# An antibody Fv against acyl carrier protein, change by change

How does a binder cover greasy side chains without stranding the charges beside them? That was the problem at this largely helical site on acyl carrier protein from Hyphomicrobiales. Every structure and outcome here came from computation, and none from measurement.

Target: MDKQADVISRLQAIFREELDLPNLQISPQSTPDDVDGWDSLATIRIVAAVEREFDREFEAAQIESIRSVADLISMIAA

Starting Fv: VH: QVQLVQSGAEVKKPGASVKVSCKASGYTFSRGRLNWVRQAPGQGLEWMGEIVPKFGIAYYDEKFQGRVTMTRDTSISTAYMELSRLRSDDTAVYYCARVGELGNRNFDYWGQGTTVTVSS VL: DIQMTQSPSFLSASVGDRVTITCRASQSIKDNLAWYQQKPEKAPKRLIYKASTLDSGVPSRFSGSGSGTEFTLTISSLQPEDFATYYCQQDWSTPLTFGQGTKLEIK

In silico complex, binder last:
């Protein structure tokens, strides 16, 4: 069971590492347009890290549907 | 089969708070995403915020930041929206609405609406 | 914030007419647009999402088109039960925003 603050903090750590932005703050509303360096290749790296961190496996269709951090949270919640 | 049933109408005075409930059935509540949308009399639709029920993670339109809180109780498949420091222009019908598909933020099922009237 | 502007605000038409409602976004939203029908004293009902995908159970006389900043909802042959207010909604970015609505009156 993932705690609320724990989920956002863990995602933030992943984003900081994968995007090389050590001071990045994210919220459920954060999108590729809002976050420097969050492109399609970065999405692949971020998703791989999320899969390891949360012990999940995502389908390609789910990954292609990601448009925000809230989408990632929903994928982890599923 | 999906159903969202909201609590009944409320009459409040300025400065008070209101808490509207939305009970879900016909799907796995904890894995969905619920949004709150309001409609003032004779006006259009205004998005307020979203909650992911499994984690209780919520985020809001900036206009409501500091006055709105969205919560849930997964044991009874119920979401809540609380709006504080009510003003007369908060008079509206408040809807809960379910996101239909991952990646989308549009709503395939809506509650019946809850009328909140704020008057002195 | 993305502003959504509908035209016309009011439309009066006869049964059997073809009607078109336009929605314009203040910036590109790609295909991230939904259309809703709302009858008096009722919750909105989703008609179309992703600009052109017809929701289940919606009559085939309804169709949607467009991408980027300009979108249309078309009713090919207006029926008496289509008397309602129609809203577009962008779901590209938060805050999610709706058009001001188009009230369709049947003559």
């Amino acid at each position: 069971m993932d705690k609320q603050a724990d989920v956002i903090s863990r995602l933030q750590a992943i984003f900081r590492e994968e995007l090389d932005l050590p001071n990045l703050q994210i919220s459920p509303q954060s999108t590729p347009d809002d976050v420097d360096g969050w492109d399609s290749l970065a999405t692949i790296r971020i998703v791989a890290a999320v899969e390891r961190e949360f012990d999940r496996e995502f389908e390609a269709a789910q990954i292609e549907s990601i448009r925000s951090v809230a989408d990632l949270i929903s994928m982890i919640a599923a | 089969q999906v159903q969202l049933v909201q609590s009944g109408a409320e009459v409040k005075k300025p400065g008070a708070s209101v808490k509207v409930s939305c009970k879900a059935s016909g799907y796995t509540f904890s894995r969905g995403r619920l949004n709150w949308v309001r409609q003032a009399p004779g006006q259009g639709l205004e998005w307020m915020g979203e909650i992911v029920p499994k984690f209780g993670i919520a985020y809001y339109d900036e206009k409501f930041q500091g006055r709105v809180t969205m919560t849930r109780d997964t044991s009874i498949s119920t979401a809540y929206m609380e709006l504080s420091r009510l003003r007369s222009d908060d008079t509206a019908v408040y809807y809960c609405a379910r996101v239909g598909e991952l990646g989308n933020r549009n709503f395939d099922y809506w509650g019946q609406g809850t009328t909140v009237t704020v008057s002195s | 914030d993305i502003q959504m502007t509908q035209s016309p605000s009011f439309l009066s038409a006869s049964v059997g007419d073809r009607v078109t409602i336009t929605c314009r976004a203040s910036q590109s939203i790609k295909d991230n647009l939904a259309w809703y029908q709302q009858k008096p004293e009722k919750a909105p009902k989703r008609l179309i999402y992703k600009a052109s995908t017809l929701d289940s159970g919606v009559p085939s006389r309804f169709s949607g088109s467009g991408s980027g900043t300009e979108f249309t909802l078309t009713i090919s042959s207006l029926q008496p039960e289509d008397f309602a207010t129609y809203y577009c909604q962008q779901d590209w970015s938060t805050p999610l925003t709706f058009g001001q609505g188009t009230k369709l009156e049947i003559k």

HC and LC mark the binder's heavy and light chains, numbered sequentially, and residues without a prefix are the target's. Each step changed the running best, initially this Fv.

## HC L102P and HC G103L

In CDR-H3, HC L102 lay against Q62, S65, D71 and M75, while the HC G103 backbone hydrogen-bonded to R67 and D71. With proline and leucine there, the variant ranked far lower and could not be placed reliably. Both changes restrict the backbone, so they may have distorted the loop.

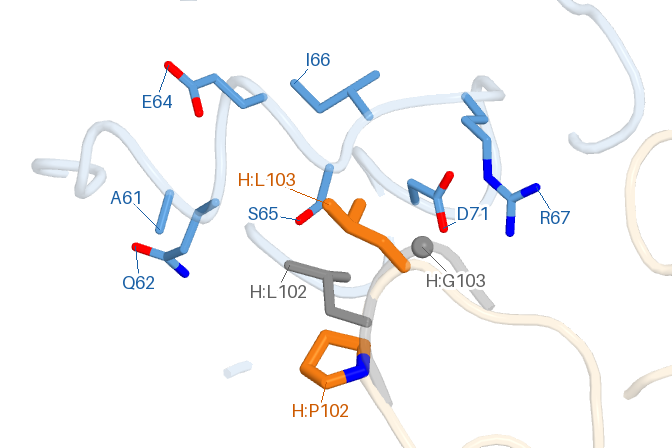
HC L102P and HC G103L overlaid on the earlier pose near Q62, R67 and D71, with old side chains gray, new ones orange and target residues blue. These views use one predicted model apiece and draw its polar contacts as dashes; some don't hold up in repeat predictions, and the text doesn't count them.

## HC I57V, LC N32D and LC D91S

HC I57 touched Q4, V7, I8 and I73. LC N32 and LC D91 hydrogen-bonded to R67, the latter also forming a salt bridge. Shortening the isoleucine and relocating the acid gave far weaker predicted binding and an uncertain pose. Perhaps the new aspartate could not replace the old bridge.

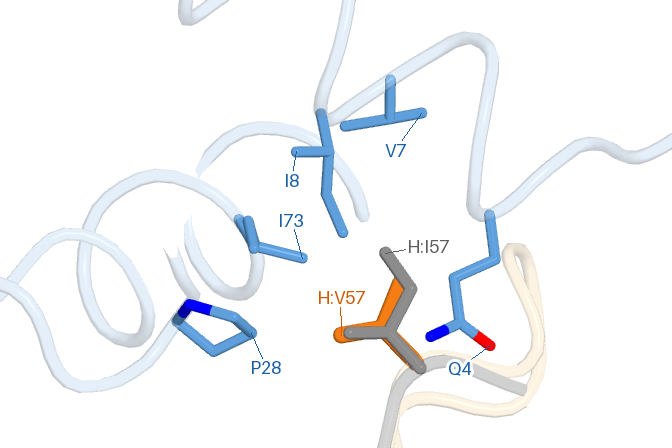
HC I57V beside V7, I8 and I73.

## HC V52I

HC V52, in CDR-H2, rested on I73. Isoleucine, one carbon larger, ranked higher and joined the running best. It still met I73, probably filling the space better. Elsewhere, HC R105 gained a salt bridge to D71 and LC W92 reached R67, although some contacts went, including the HC K54 hydrogen bond to A77.

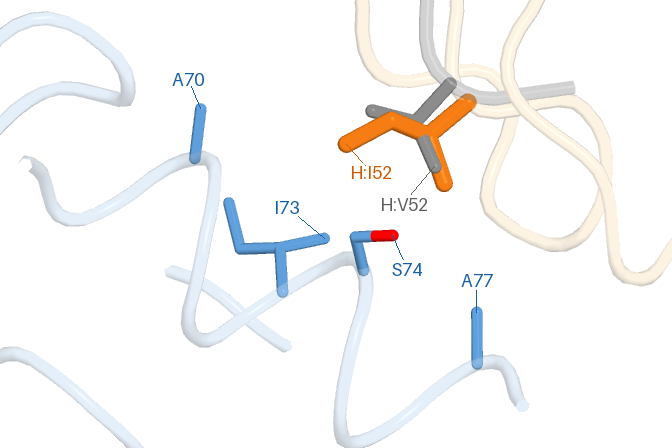
HC V52I beside I73 and S74.

## HC Y59N and HC G103D

HC Y59 covered P28, Q29 and A70, and HC G103 now only grazed S65. Asparagine and aspartate in their places ranked far lower, with no dependable pose. Losing the ring, or bringing an acid near D71, could explain it.

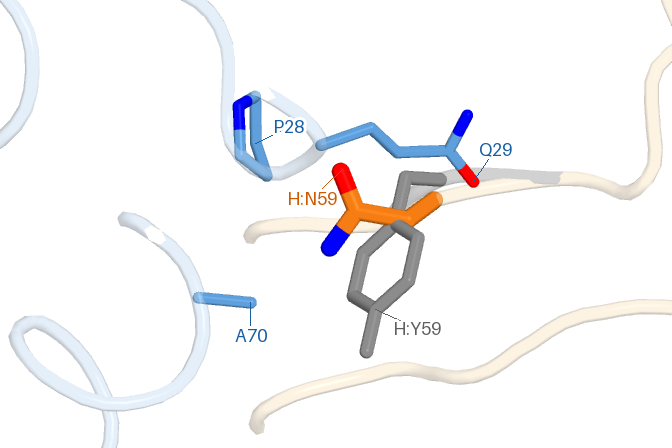
HC Y59N on the earlier pose near P28, Q29 and A70.

## HC R33Q, HC I52N and HC F55L

HC R33, in CDR-H1, paired with D71, HC I52 met I73, and HC F55 spanned V7, I73, I76 and A77. The triple variant was predicted to bind far more weakly, its position unresolved. It removed a charge partner and hydrophobic surface together, and either might have mattered.

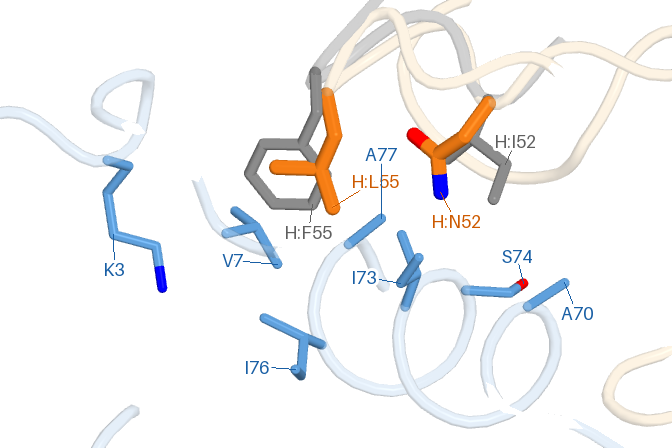
HC F55L and HC I52N on the earlier pose near V7, I73 and I76.

## HC Y59W

This step enlarged the CDR-H2 ring lying over P28, Q29 and A70. The ranking hardly moved, and tyrosine stayed. Tryptophan touched the same residues, suggesting that extra aromatic surface had little to offer here.

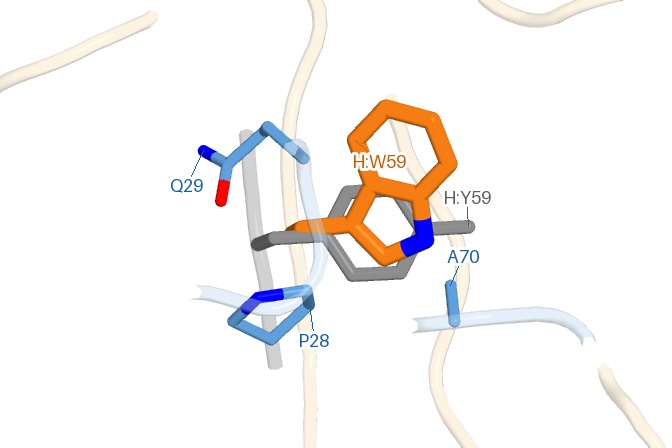
HC Y59W beside P28, Q29 and A70.

## HC R31I and HC I52N

HC R31 merely brushed A77 and A78, whereas HC I52 sat against I73. Making the former greasy and the latter polar ranked far lower and left no trustworthy pose. Asparagine seemed the likelier cause, since an amide sheds water at a cost that a hydrocarbon neighbor cannot repay.

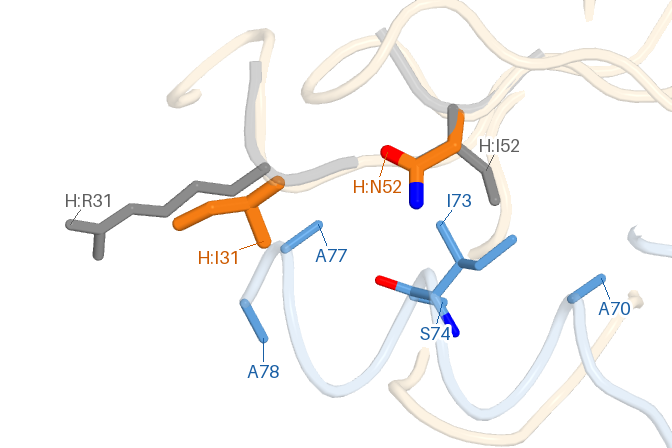
HC I52N and HC R31I on the earlier pose near I73, A77 and A78.

## HC I57Y and HC Y59Q

HC I57 nestled among V7, I8, P28 and I73, next to HC Y59 on P28, Q29 and A70. Predicted binding was far weaker with tyrosine and glutamine, and the placement was doubtful. Crowding by the new ring and loss of the old one were both plausible causes.

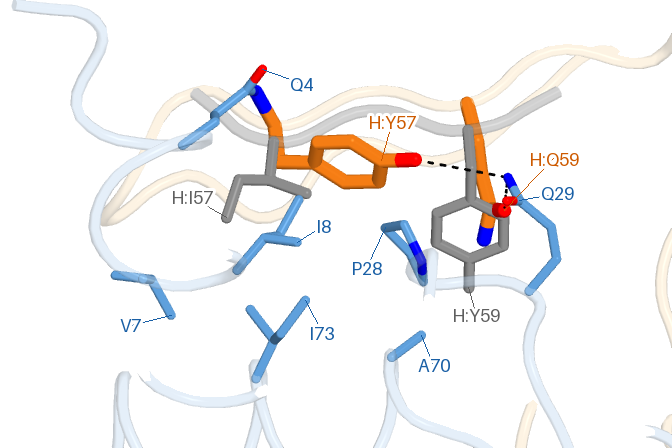
HC I57Y and HC Y59Q beside I8, P28, Q29 and I73.

## HC R31Y and HC F55Y

Tyrosines replaced HC R31, at the fringe by A78, and HC F55, on V7, I73, I76 and A77. This pair ranked far lower, without a reliable pose. A hydroxyl may have been unwelcome in that nonpolar patch, though the changes were not separated.

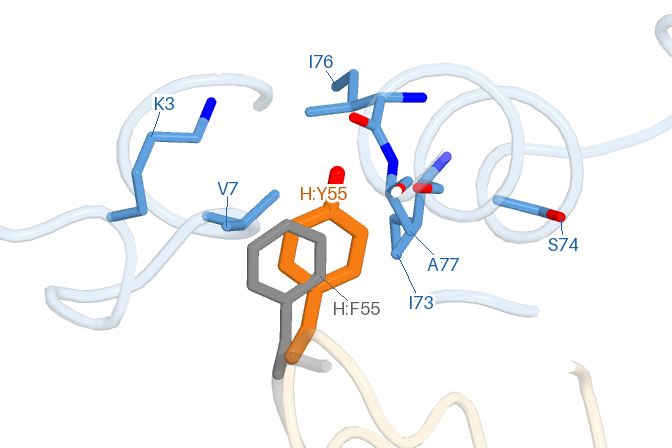
HC F55Y on the earlier pose near V7, I73 and I76.

## HC I52Y, HC G103P and HC R105Q

HC I52 contacted I73, HC G103 skimmed S65, and HC R105 bridged to D71. Their replacements were predicted to bind far more weakly. No clear pose emerged to distinguish among excess bulk, a stiffened loop and a missing charge.

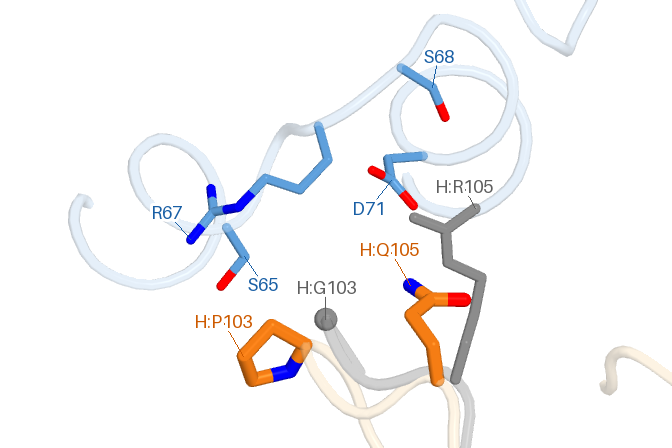
HC R105Q and HC G103P on the earlier pose near S65, R67 and D71.

## HC R31E and HC I52P

Glutamate replaced the arginine near A77 and A78, and proline replaced the isoleucine on I73. The result ranked far lower, its binding geometry uncertain. Proline lacks a backbone NH and may have disturbed the shape of CDR-H2.

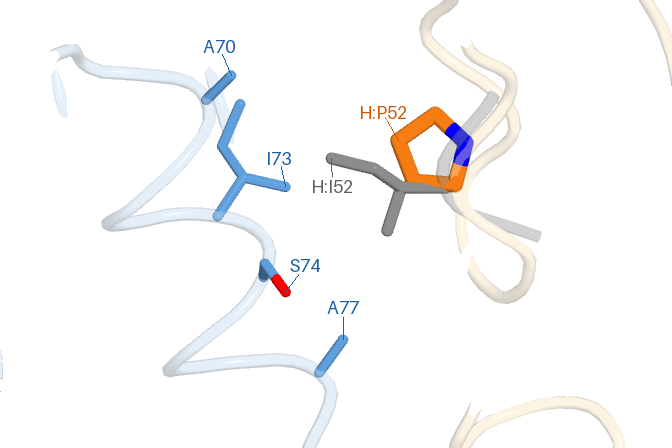
HC I52P on the earlier pose near I73 and S74.

## HC R33Q, HC L102D and LC K30M

HC R33 engaged D71 and S74, HC L102 touched Q62, and LC K30 sat near the similarly charged R67. Far weaker binding was predicted after the changes, with no settled pose. Any relief of repulsion was presumably outweighed by losing a salt bridge or adding an acid.

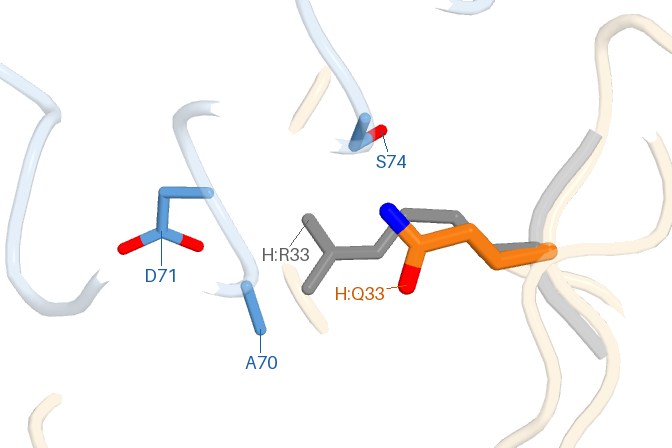
HC R33Q on the earlier pose near D71 and S74.

## HC R31Y, HC L102R and HC R105E

HC R31 bordered A78, HC L102 met Q62, and HC R105 paired with D71. This combination ranked far lower and could not be positioned with confidence. Reversing the charge facing D71 probably turned attraction into repulsion, though the other changes may have contributed.

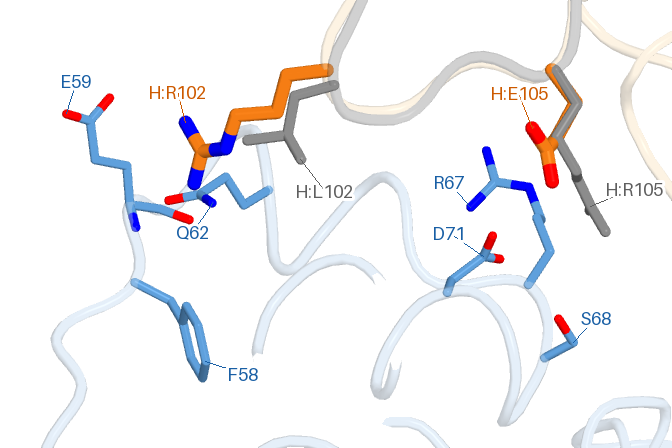
HC L102R and HC R105E on the earlier pose near Q62 and D71.

## LC N32Y and LC S93N

LC N32, in CDR-L1, now scarcely reached R67, and LC S93, in CDR-L3, had no steady partner. With tyrosine and asparagine, the Fv was predicted to bind more tightly and became the running best. LC Y32 lay against R67, while LC N93 brushed T31 and R67. Hydrogen bonds returned from the HC G103 backbone to R67 and from LC T94 to Q29. An aromatic face suits arginine's flat cation, a plausible explanation, although neither change was tested alone.

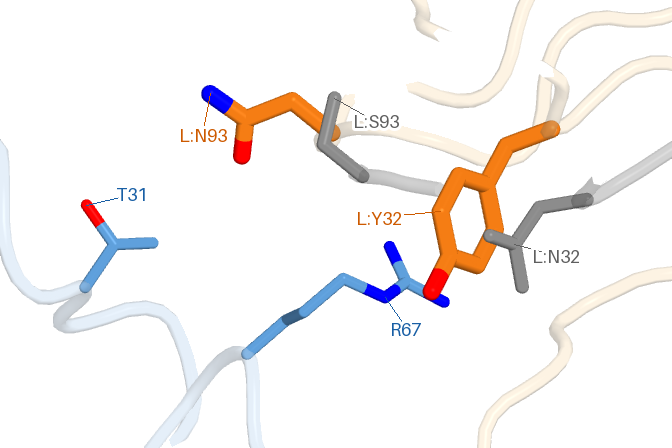
LC N32Y and LC S93N beside T31 and R67.

## HC R31E, HC G56E and HC Y59L

HC R31 now rested on A78, HC G56 grazed Q4, and HC Y59 covered P28, Q29 and A70. The variant ranked higher, and all three changes were carried forward. The glutamates kept their predecessors' contacts, while leucine held P28 and Q29 but released A70. HC I57 reached P28, and LC Y32 gained a hydrogen bond to R67 as LC T94 lost its bond to Q29. The interface may have resettled, but these contacts did not clearly explain the gain.

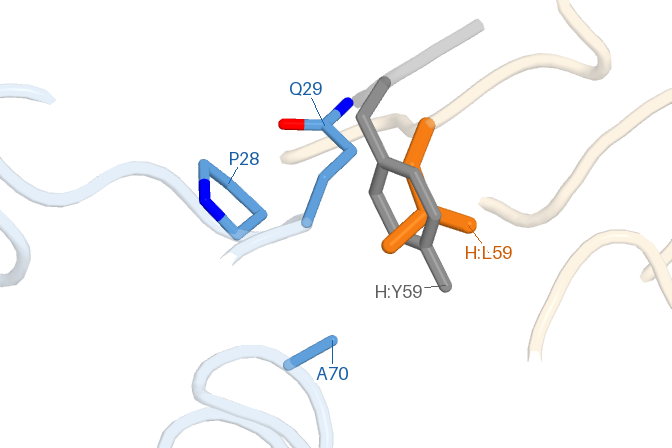
HC Y59L beside P28, Q29 and A70.

## HC F55V, HC L59W and HC L102N

HC F55 spanned D2, V7, I73, I76 and A77, HC L59 met P28 and Q29, and HC L102 touched Q62. Predicted binding became far weaker, so the running best stood. HC V55 retained only A77, HC N102 had no steady contact, and LC Y32 lost its hydrogen bond to R67. HC W59 added A70, and hydrogen bonds formed elsewhere to A77 and Q29, but these apparently could not repay the lost packing.

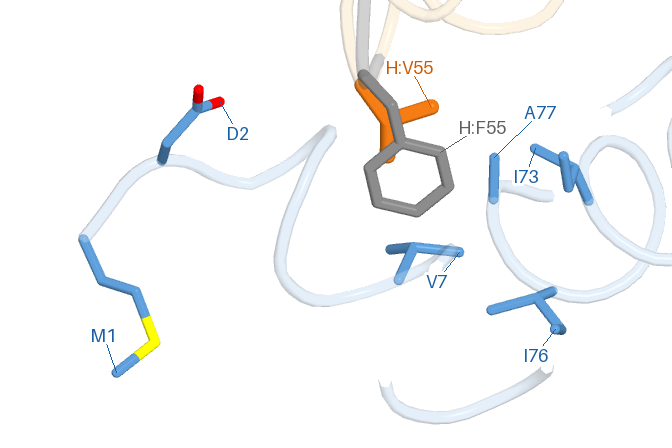
HC F55V beside V7, I73, I76 and A77.

## What this target asked of a binder

The overall best carried HC R31E, HC V52I, HC G56E, HC Y59L, LC N32Y and LC S93N. It ranked far higher than the start, with a confidently modelled interface.

Its sequence: VH: QVQLVQSGAEVKKPGASVKVSCKASGYTFSEGRLNWVRQAPGQGLEWMGEIIPKFEIALYDEKFQGRVTMTRDTSISTAYMELSRLRSDDTAVYYCARVGELGNRNFDYWGQGTTVTVSS VL: DIQMTQSPSFLSASVGDRVTITCRASQSIKDYLAWYQQKPEKAPKRLIYKASTLDSGVPSRFSGSGSGTEFTLTISSLQPEDFATYYCQQDWNTPLTFGQGTKLEIK

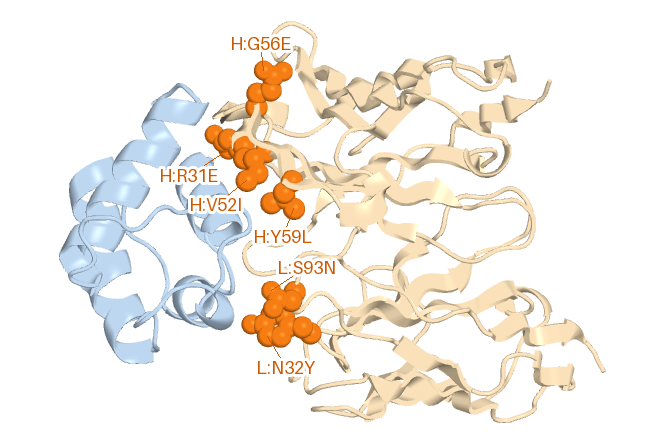
The whole final complex, with the target pale blue, the binder pale orange and side chains that differ from the start as orange spheres.

The predictions favored a fitted nonpolar cover around I73, built from HC I52, HC F55 and HC I57. Only HC V52I was shown to help by itself. Near P28, HC position 59 was more permissive, accommodating tyrosine, tryptophan or, alongside other changes, leucine.

They also favored partners for the neighboring charges: HC R33 and HC R105 for D71, and the rings of LC Y32 and LC W92 for R67. Backbone hydrogen bonds from HC G103, LC D91 and LC W92 further held that arginine, while HC L102 covered Q62.

The cautions are less certain, because they came from grouped changes. The predictions argued against polar or badly sized residues over I73, removing the arginines facing D71, and replacing the leucine and flexible glycine of CDR-H3.